The target is cysteine dioxygenase from Gossypium.

Target sequence: MQMCIFCFPTSSVIPLHDHPEMTVFGKVLYGSLHVKSYDWIEPTCIRESTEPGCPQVRLARLVMDKVFTAPCRTSVLYPKSGGNLHCFTAVSPCAVLDVLAPPYREDLGRKCTYYIDYPFSTSGNGAQISNGKEEDYAWLAETETPDDLYMQPGVYVGPTIQV

Starting minibinder: GGKIKIIVAVYIYDGGTIDVVTTDFEDNISKELQKQILKIFEEDLKETKDKRVKKSLKFLIKLYKKIYKKQ

Predicted starting complex, target first:
Amino acid sequence: MQMCIFCFPTSSVIPLHDHPEMTVFGKVLYGSLHVKSYDWIEPTCIRESTEPGCPQVRLARLVMDKVFTAPCRTSVLYPKSGGNLHCFTAVSPCAVLDVLAPPYREDLGRKCTYYIDYPFSTSGNGAQISNGKEEDYAWLAETETPDDLYMQPGVYVGPTIQV
Amino acid sequence: GGKIKIIVAVYIYDGGTIDVVTTDFEDNISKELQKQILKIFEEDLKETKDKRVKKSLKFLIKLYKKIYKKQ
């Protein structure tokens, strides 16, 4: 079990990333955090691109797209539900507590992978997805670890945690 | 507006420093903060009605207390 407190200046972002085979507890300790989250559609739906420079994408379903303001309840994501992929954007100065069970272990196949989301725009002949549900889905493409994401280890000295 | 740049940085806030804290439970969190975190989980357990989340929180609290007592 690993515990992290992420302290955000306003508008900072932890980009969309996954939690393979993990359960993660999350709680906004103070301030306001925007959370956008997805779960993978099962069975796996992959779209290959025939065009040069277009990434392979995998279909996901939107679980959450909202602002959490402390005090709020602890959330839980699971390996296949609860919004296992999420993106954090600070709306105000804020902190989030994450408890990872188990931690990331790249040597054991639990790697933190980053993604970019694209609007669901395919009008396929499979037609069970209608116009009223397009915003409920997205295509996710793997991306490299962002080179402008900085984290420094430290000691929490921020304001009193709101309960 | 413009696009939001991705930055996680150390702040000085109200004369204190706000940092990214990553730790194994035992090493980098003050005893006072550890007590506050346990209180957070216990209060949320009281208010949570979702059966799966409640079970997960009970498990988390049990492990947290076990680790905390080894200090």

All structures and binding effects here are computed rather than measured, and they may be mistaken.

## Variant 1

I29R+D44Y+L60I reduces predicted binding. It puts a charge at binder loop position 29, trades an acid for an aromatic ring in helix 1, and shifts a side-chain branch in helix 2. Neither the starting design nor this variant docks reliably, so no contact explains the drop.

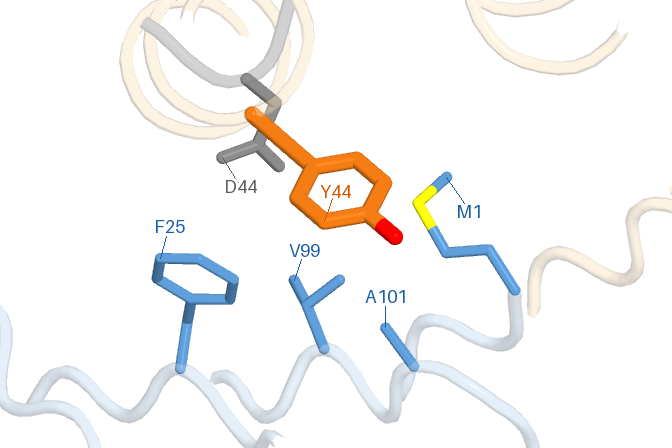
D44Y near target Met1, Phe25 and Val99, with the old binder overlaid on the new pose (old side chain gray, new one orange, target residues blue). Each close-up shows one of several predicted models, with close polar atoms joined by dashes; only those that persist from model to model count as bonds in the text.

## Variant 2

With L33F, predicted binding is essentially unchanged. This helix 1 position grows larger but stays hydrophobic, and the binder's placement remains uncertain.

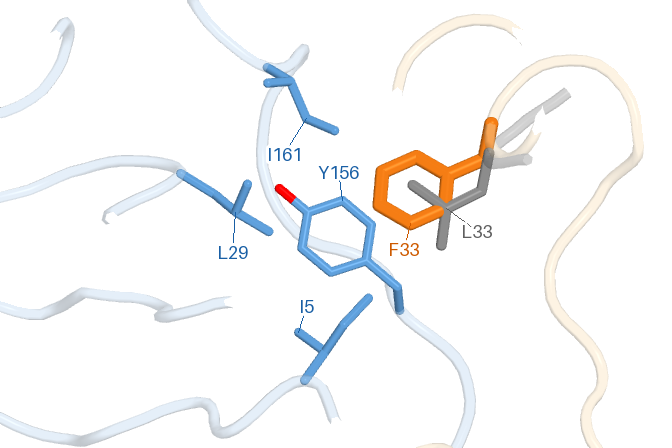
L33F with target Ile5, Leu29, Tyr156 and Ile161.

## Variant 3

D19K makes little difference to the calculation. It reverses a charge in the binder's long loop without producing a dependable pose, so the starting design remains the baseline.

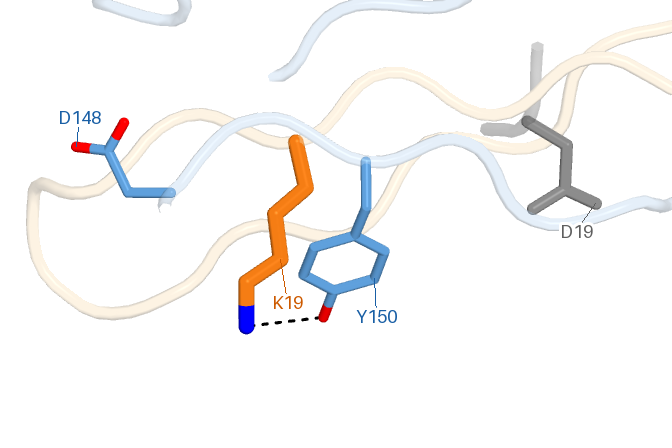
D19K near target Asp148 and Tyr150, with the old binder overlaid on the new pose.

## Variant 4

Y13H+F25D+D44T is disfavored by the calculation. The binder gives up a tyrosine in its strand, a phenylalanine in the loop and an acid in helix 1. Burying less aromatic surface could be costly, but without a trustworthy complex that is a guess.

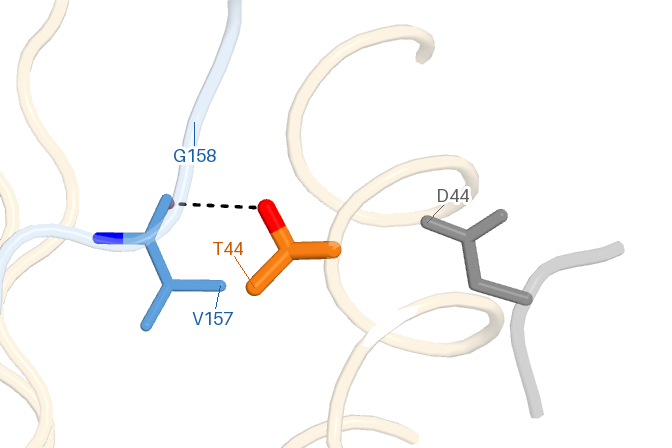
D44T near target Val157 and Gly158, with the old binder overlaid on the new pose.

## Variant 5

F41Y+D44Q+R52L lowers predicted binding. It adds a hydroxyl and removes two charges in the binder's helices, and docking is still unresolved. Every variant replacing Asp44 has lost ground so far, though always with other mutations alongside.

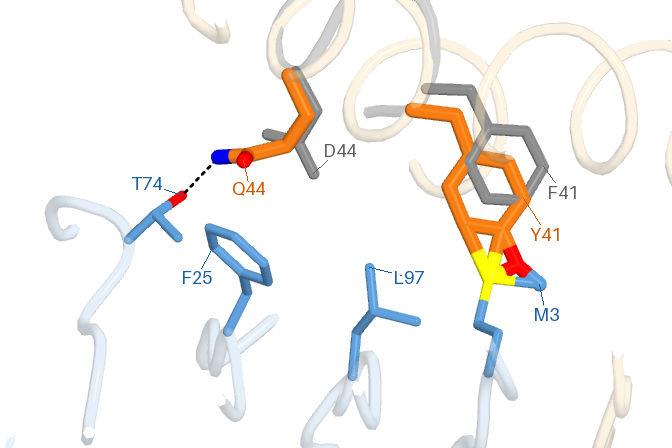
D44Q and F41Y near target Met3, Phe25, Thr74 and Leu97, with the old binder overlaid on the new pose.

## Variant 6

V20K improves predicted binding and becomes the baseline. The binder now adopts a credible pose, yet Lys20, in the loop, makes no lasting contact with the target. The benefit is presumably indirect: lysine may suit a solvent-facing position better than valine, or change the loop's preferred shape.

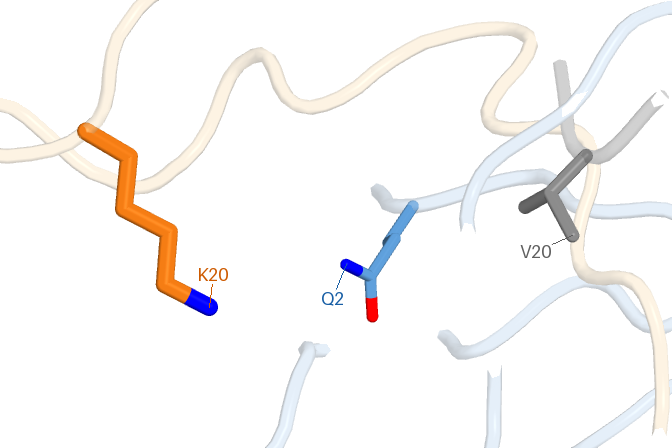
V20K near target Gln2, with the old binder overlaid on the new pose.

## Variant 7

Predicted binding falls with D19I. The binder's Asp19 has no persistent target partner, but with isoleucine the pose becomes unreliable. Since lysine was tolerated in the starting design, this loop position may prefer a polar residue of either charge.

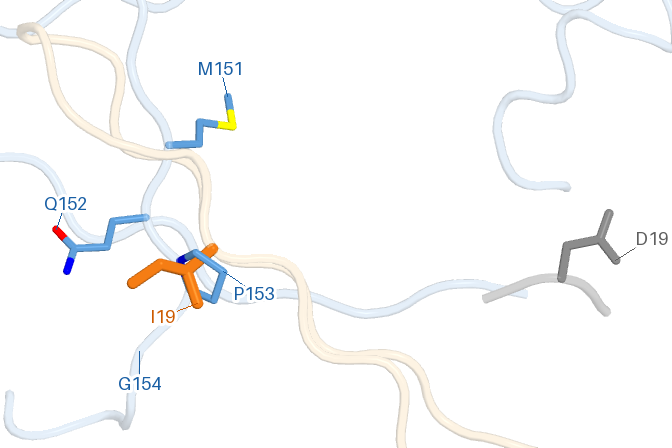
D19I near target Met151 to Gly154, with the variant overlaid on the earlier pose.

## Variant 8

V8I+N28F+L60M is strongly disfavored by the calculation. In the baseline, binder Val8 and Asn28 form backbone hydrogen bonds with target Cys7 and Tyr156 respectively, while binder Leu60 rests against target Phe25 and Val99. The variant no longer docks convincingly. Larger or longer side chains could disturb any of these sites, and their effects cannot be separated.

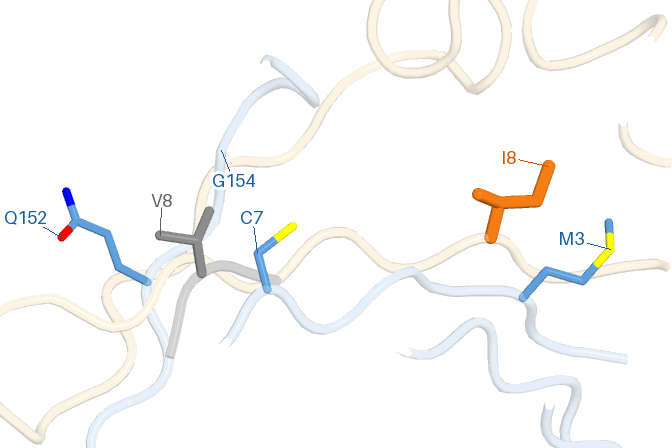
V8I near target Met3, Cys7, Gln152 and Gly154, with the variant overlaid on the earlier pose.

## Variant 9

K5R+V8A+D44L reduces predicted binding, and the defined pose is lost. In the baseline's strand, Lys5 lies against target Ser11 and Ser12, and Val8 pairs with target Cys7. Binder Asp44 forms a salt bridge with target Lys27, touches Arg73 and hydrogen-bonds to Thr74, including its backbone. Leucine cannot supply that polar network, which makes it a likely culprit, although alanine's weaker strand preference could also contribute.

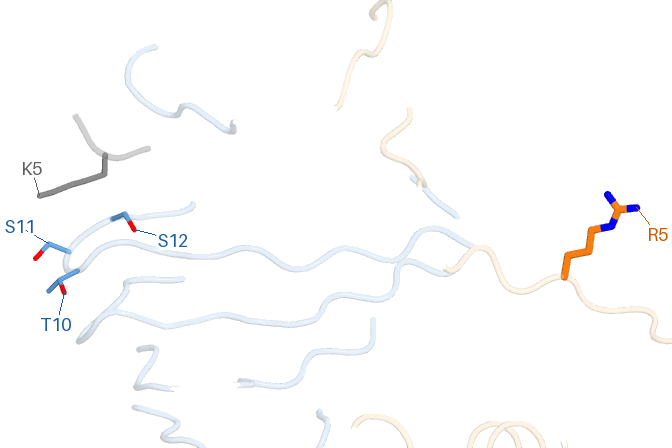
K5R near target Thr10, Ser11 and Ser12, with the variant overlaid on the earlier pose.

## Variant 10

The calculation disfavors T23I. The binder's Thr23 sits in the loop with no regular target contact, so the interface does not explain why docking becomes uncertain. Losing the hydroxyl may affect the loop itself.

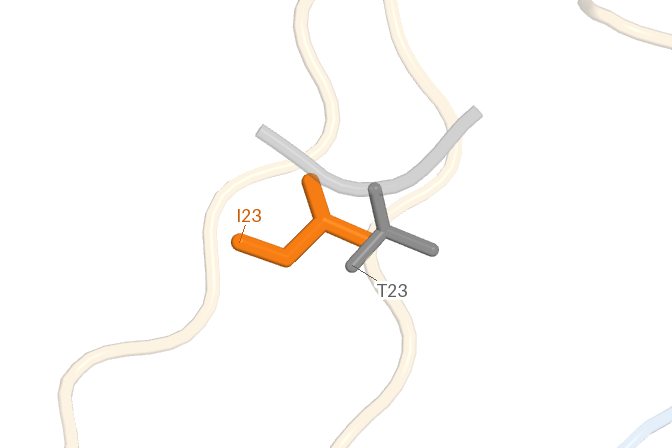
T23I with the variant overlaid on the earlier pose and no target residue close enough to draw.

## Variant 11

R52L on its own sharply reduces predicted binding. From helix 2, binder Arg52 lies along target Tyr78, makes a backbone hydrogen bond to it and also hydrogen-bonds to target Ser81. With leucine there is no reliable pose. Arginine's reach and polar tip probably help anchor this helix in a way a short hydrocarbon cannot.

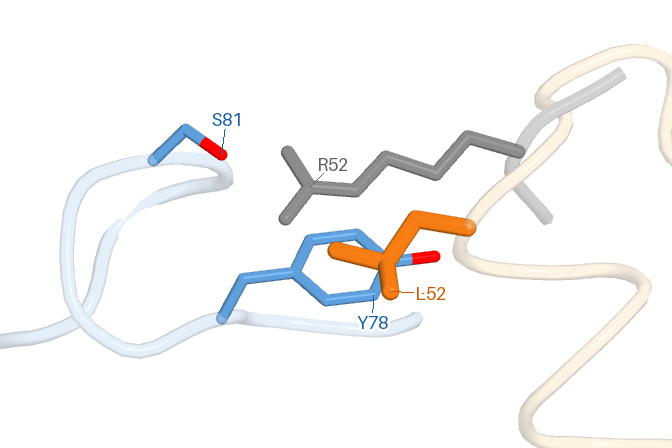
R52L with target Tyr78 and Ser81, the variant overlaid on the earlier pose.

## Variant 12

N28L is disfavored by the calculation and leaves the binder's placement in doubt. The bond from binder Asn28 to target Tyr156 runs between backbones, so leucine could in principle keep it. Asparagine may instead help the loop take the shape that presents this bond.

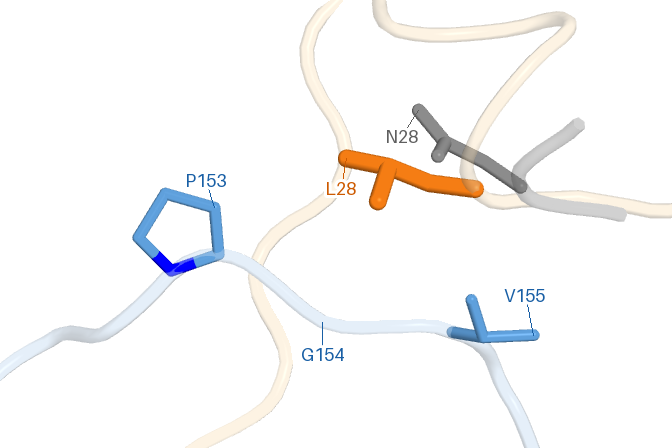
N28L with target Pro153, Gly154 and Val155.

## Variant 13

With D14N, predicted binding is reduced. Binder Asp14, at the end of the strand, only grazes target Met1 and Gln2, yet the amide version has no settled pose. The two side chains are nearly the same size, which points to the charge, though such light contacts do not establish why.

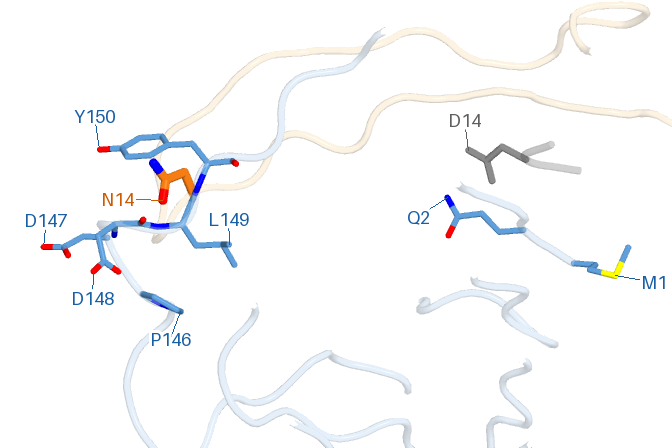
D14N near target Met1, Gln2 and Pro146 to Tyr150, with the variant overlaid on the earlier pose.

## Variant 14

N28D also lowers predicted binding. Aspartate keeps asparagine's shape, but the pose that carries the backbone bond to target Tyr156 is no longer secure. Taken with the leucine result, this suggests that binder position 28 benefits from the neutral amide itself.

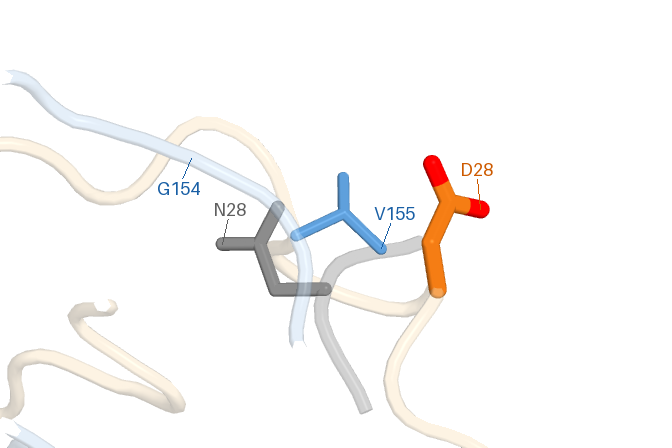
N28D near target Gly154 and Val155, with the variant overlaid on the earlier pose.

## Variant 15

L33E causes a large drop in predicted binding. Binder Leu33 nestles against target Tyr156 and Ile161, and glutamate leaves no dependable complex. Burying a carboxylate against that nonpolar patch is probably expensive. The neutral result with phenylalanine fits this reading, although it came from a design that was not yet reliably docked.

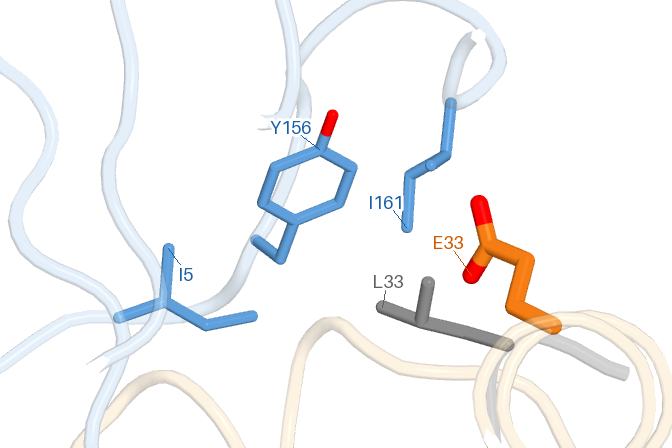
L33E near target Ile5, Tyr156 and Ile161, with the variant overlaid on the earlier pose.

## Variant 16

I7L+Y11W+L63E greatly improves predicted binding and becomes the baseline. Like isoleucine, binder Leu7 pairs its backbone with target Tyr150 and Gln152 and touches Phe8 and Ile14, but it exchanges contacts with Phe6 and Ser12 for one with Leu149. Binder Tyr11 leaned on target Pro153, whereas the larger Trp11 meets Gln2 and Cys4. In helix 2, Glu63 keeps leucine's contact with target Met1.

Elsewhere, binder Lys5 gains a backbone hydrogen bond with target Asp148, binder Val10 meets target Ile5, and binder Asp14 hydrogen-bonds to target Gln2. Binder Glu43 loses touch with target Val163. The strand seems better seated along its length, but no single mutation can take the credit.

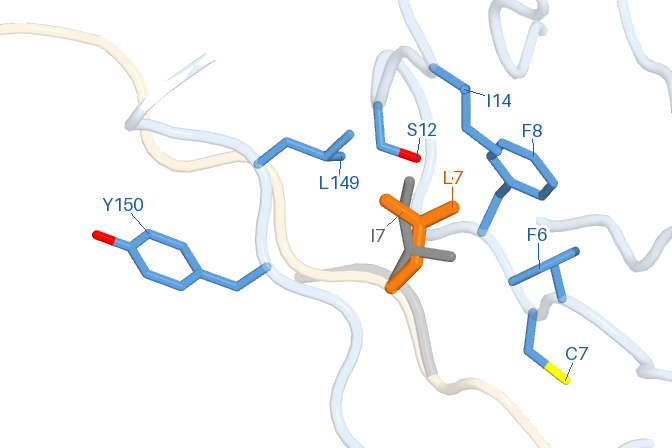
I7L with target Phe6, Phe8, Ser12, Ile14, Leu149 and Tyr150.

## Variant 17

I18M is disfavored by the calculation. Binder Ile18 sits against target Arg105 and Asp107, while methionine holds no consistent contact. The newly gained contact of binder Val10 with target Ile5 disappears too, as does the hydrogen bond from binder Asp14 to target Gln2. The stiffer, branched isoleucine may steady both the loop and the neighboring strand.

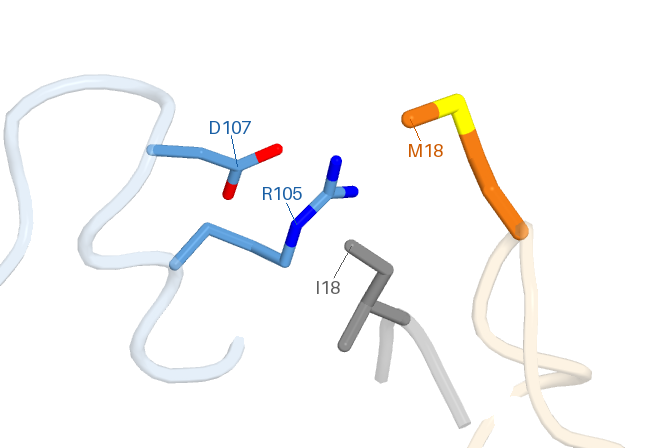
I18M with target Arg105 and Asp107, the old binder overlaid on the new pose.

## What the predictions favor

The best design is variant 16, carrying I7L+Y11W+V20K+L63E. Its predicted binding is far better than the starting design's, and its interface is modelled with confidence.

Final sequence: GGKIKILVAVWIYDGGTIDKVTTDFEDNISKELQKQILKIFEEDLKETKDKRVKKSLKFLIKEYKKIYKKQ

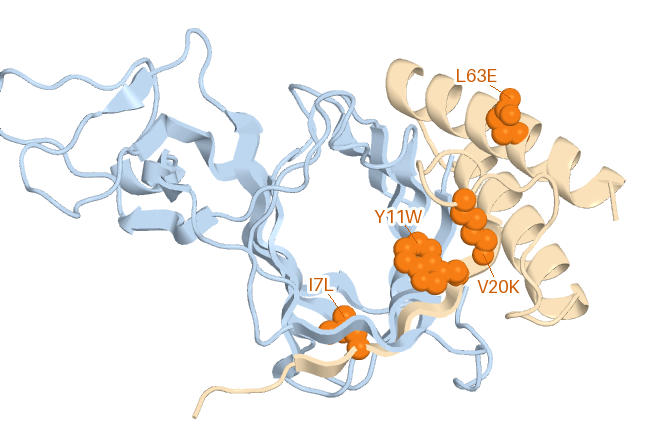
The final complex, with the target pale blue, the binder pale orange and side chains that differ from the start as orange spheres.

The predictions favor a binder strand, residues 5 to 13, whose backbone pairs with two target segments, Met3 to Cys7 and Asp148 to Gly154. Hydrophobic side chains line it, including Leu7, Val10 and Trp11, with the 7 and 11 substitutions tested only together with L63E. At its ends, binder Lys5 forms a salt bridge with target Asp148, and binder Asp14 hydrogen-bonds to target Gln2.

The helices supply nonpolar contacts: binder Leu33 against target Tyr156 and Ile161, and binder Leu57 and Leu60 against target Phe25. Beside these lie polar anchors, binder Arg52 at target Tyr78 and Ser81, and binder Asp44 at target Lys27 and Thr74, although Asp44 was never changed alone.

In the binder's loop, the calculation prefers branched Ile18, neutral Asn28 and polar residues at 19, 20 and 23, even though those three have no steady target partner. The changes most clearly to avoid are an acid at binder position 33 and a hydrophobic replacement for Arg52. Even the conservative swaps D14N, I18M and N28D reduce predicted binding.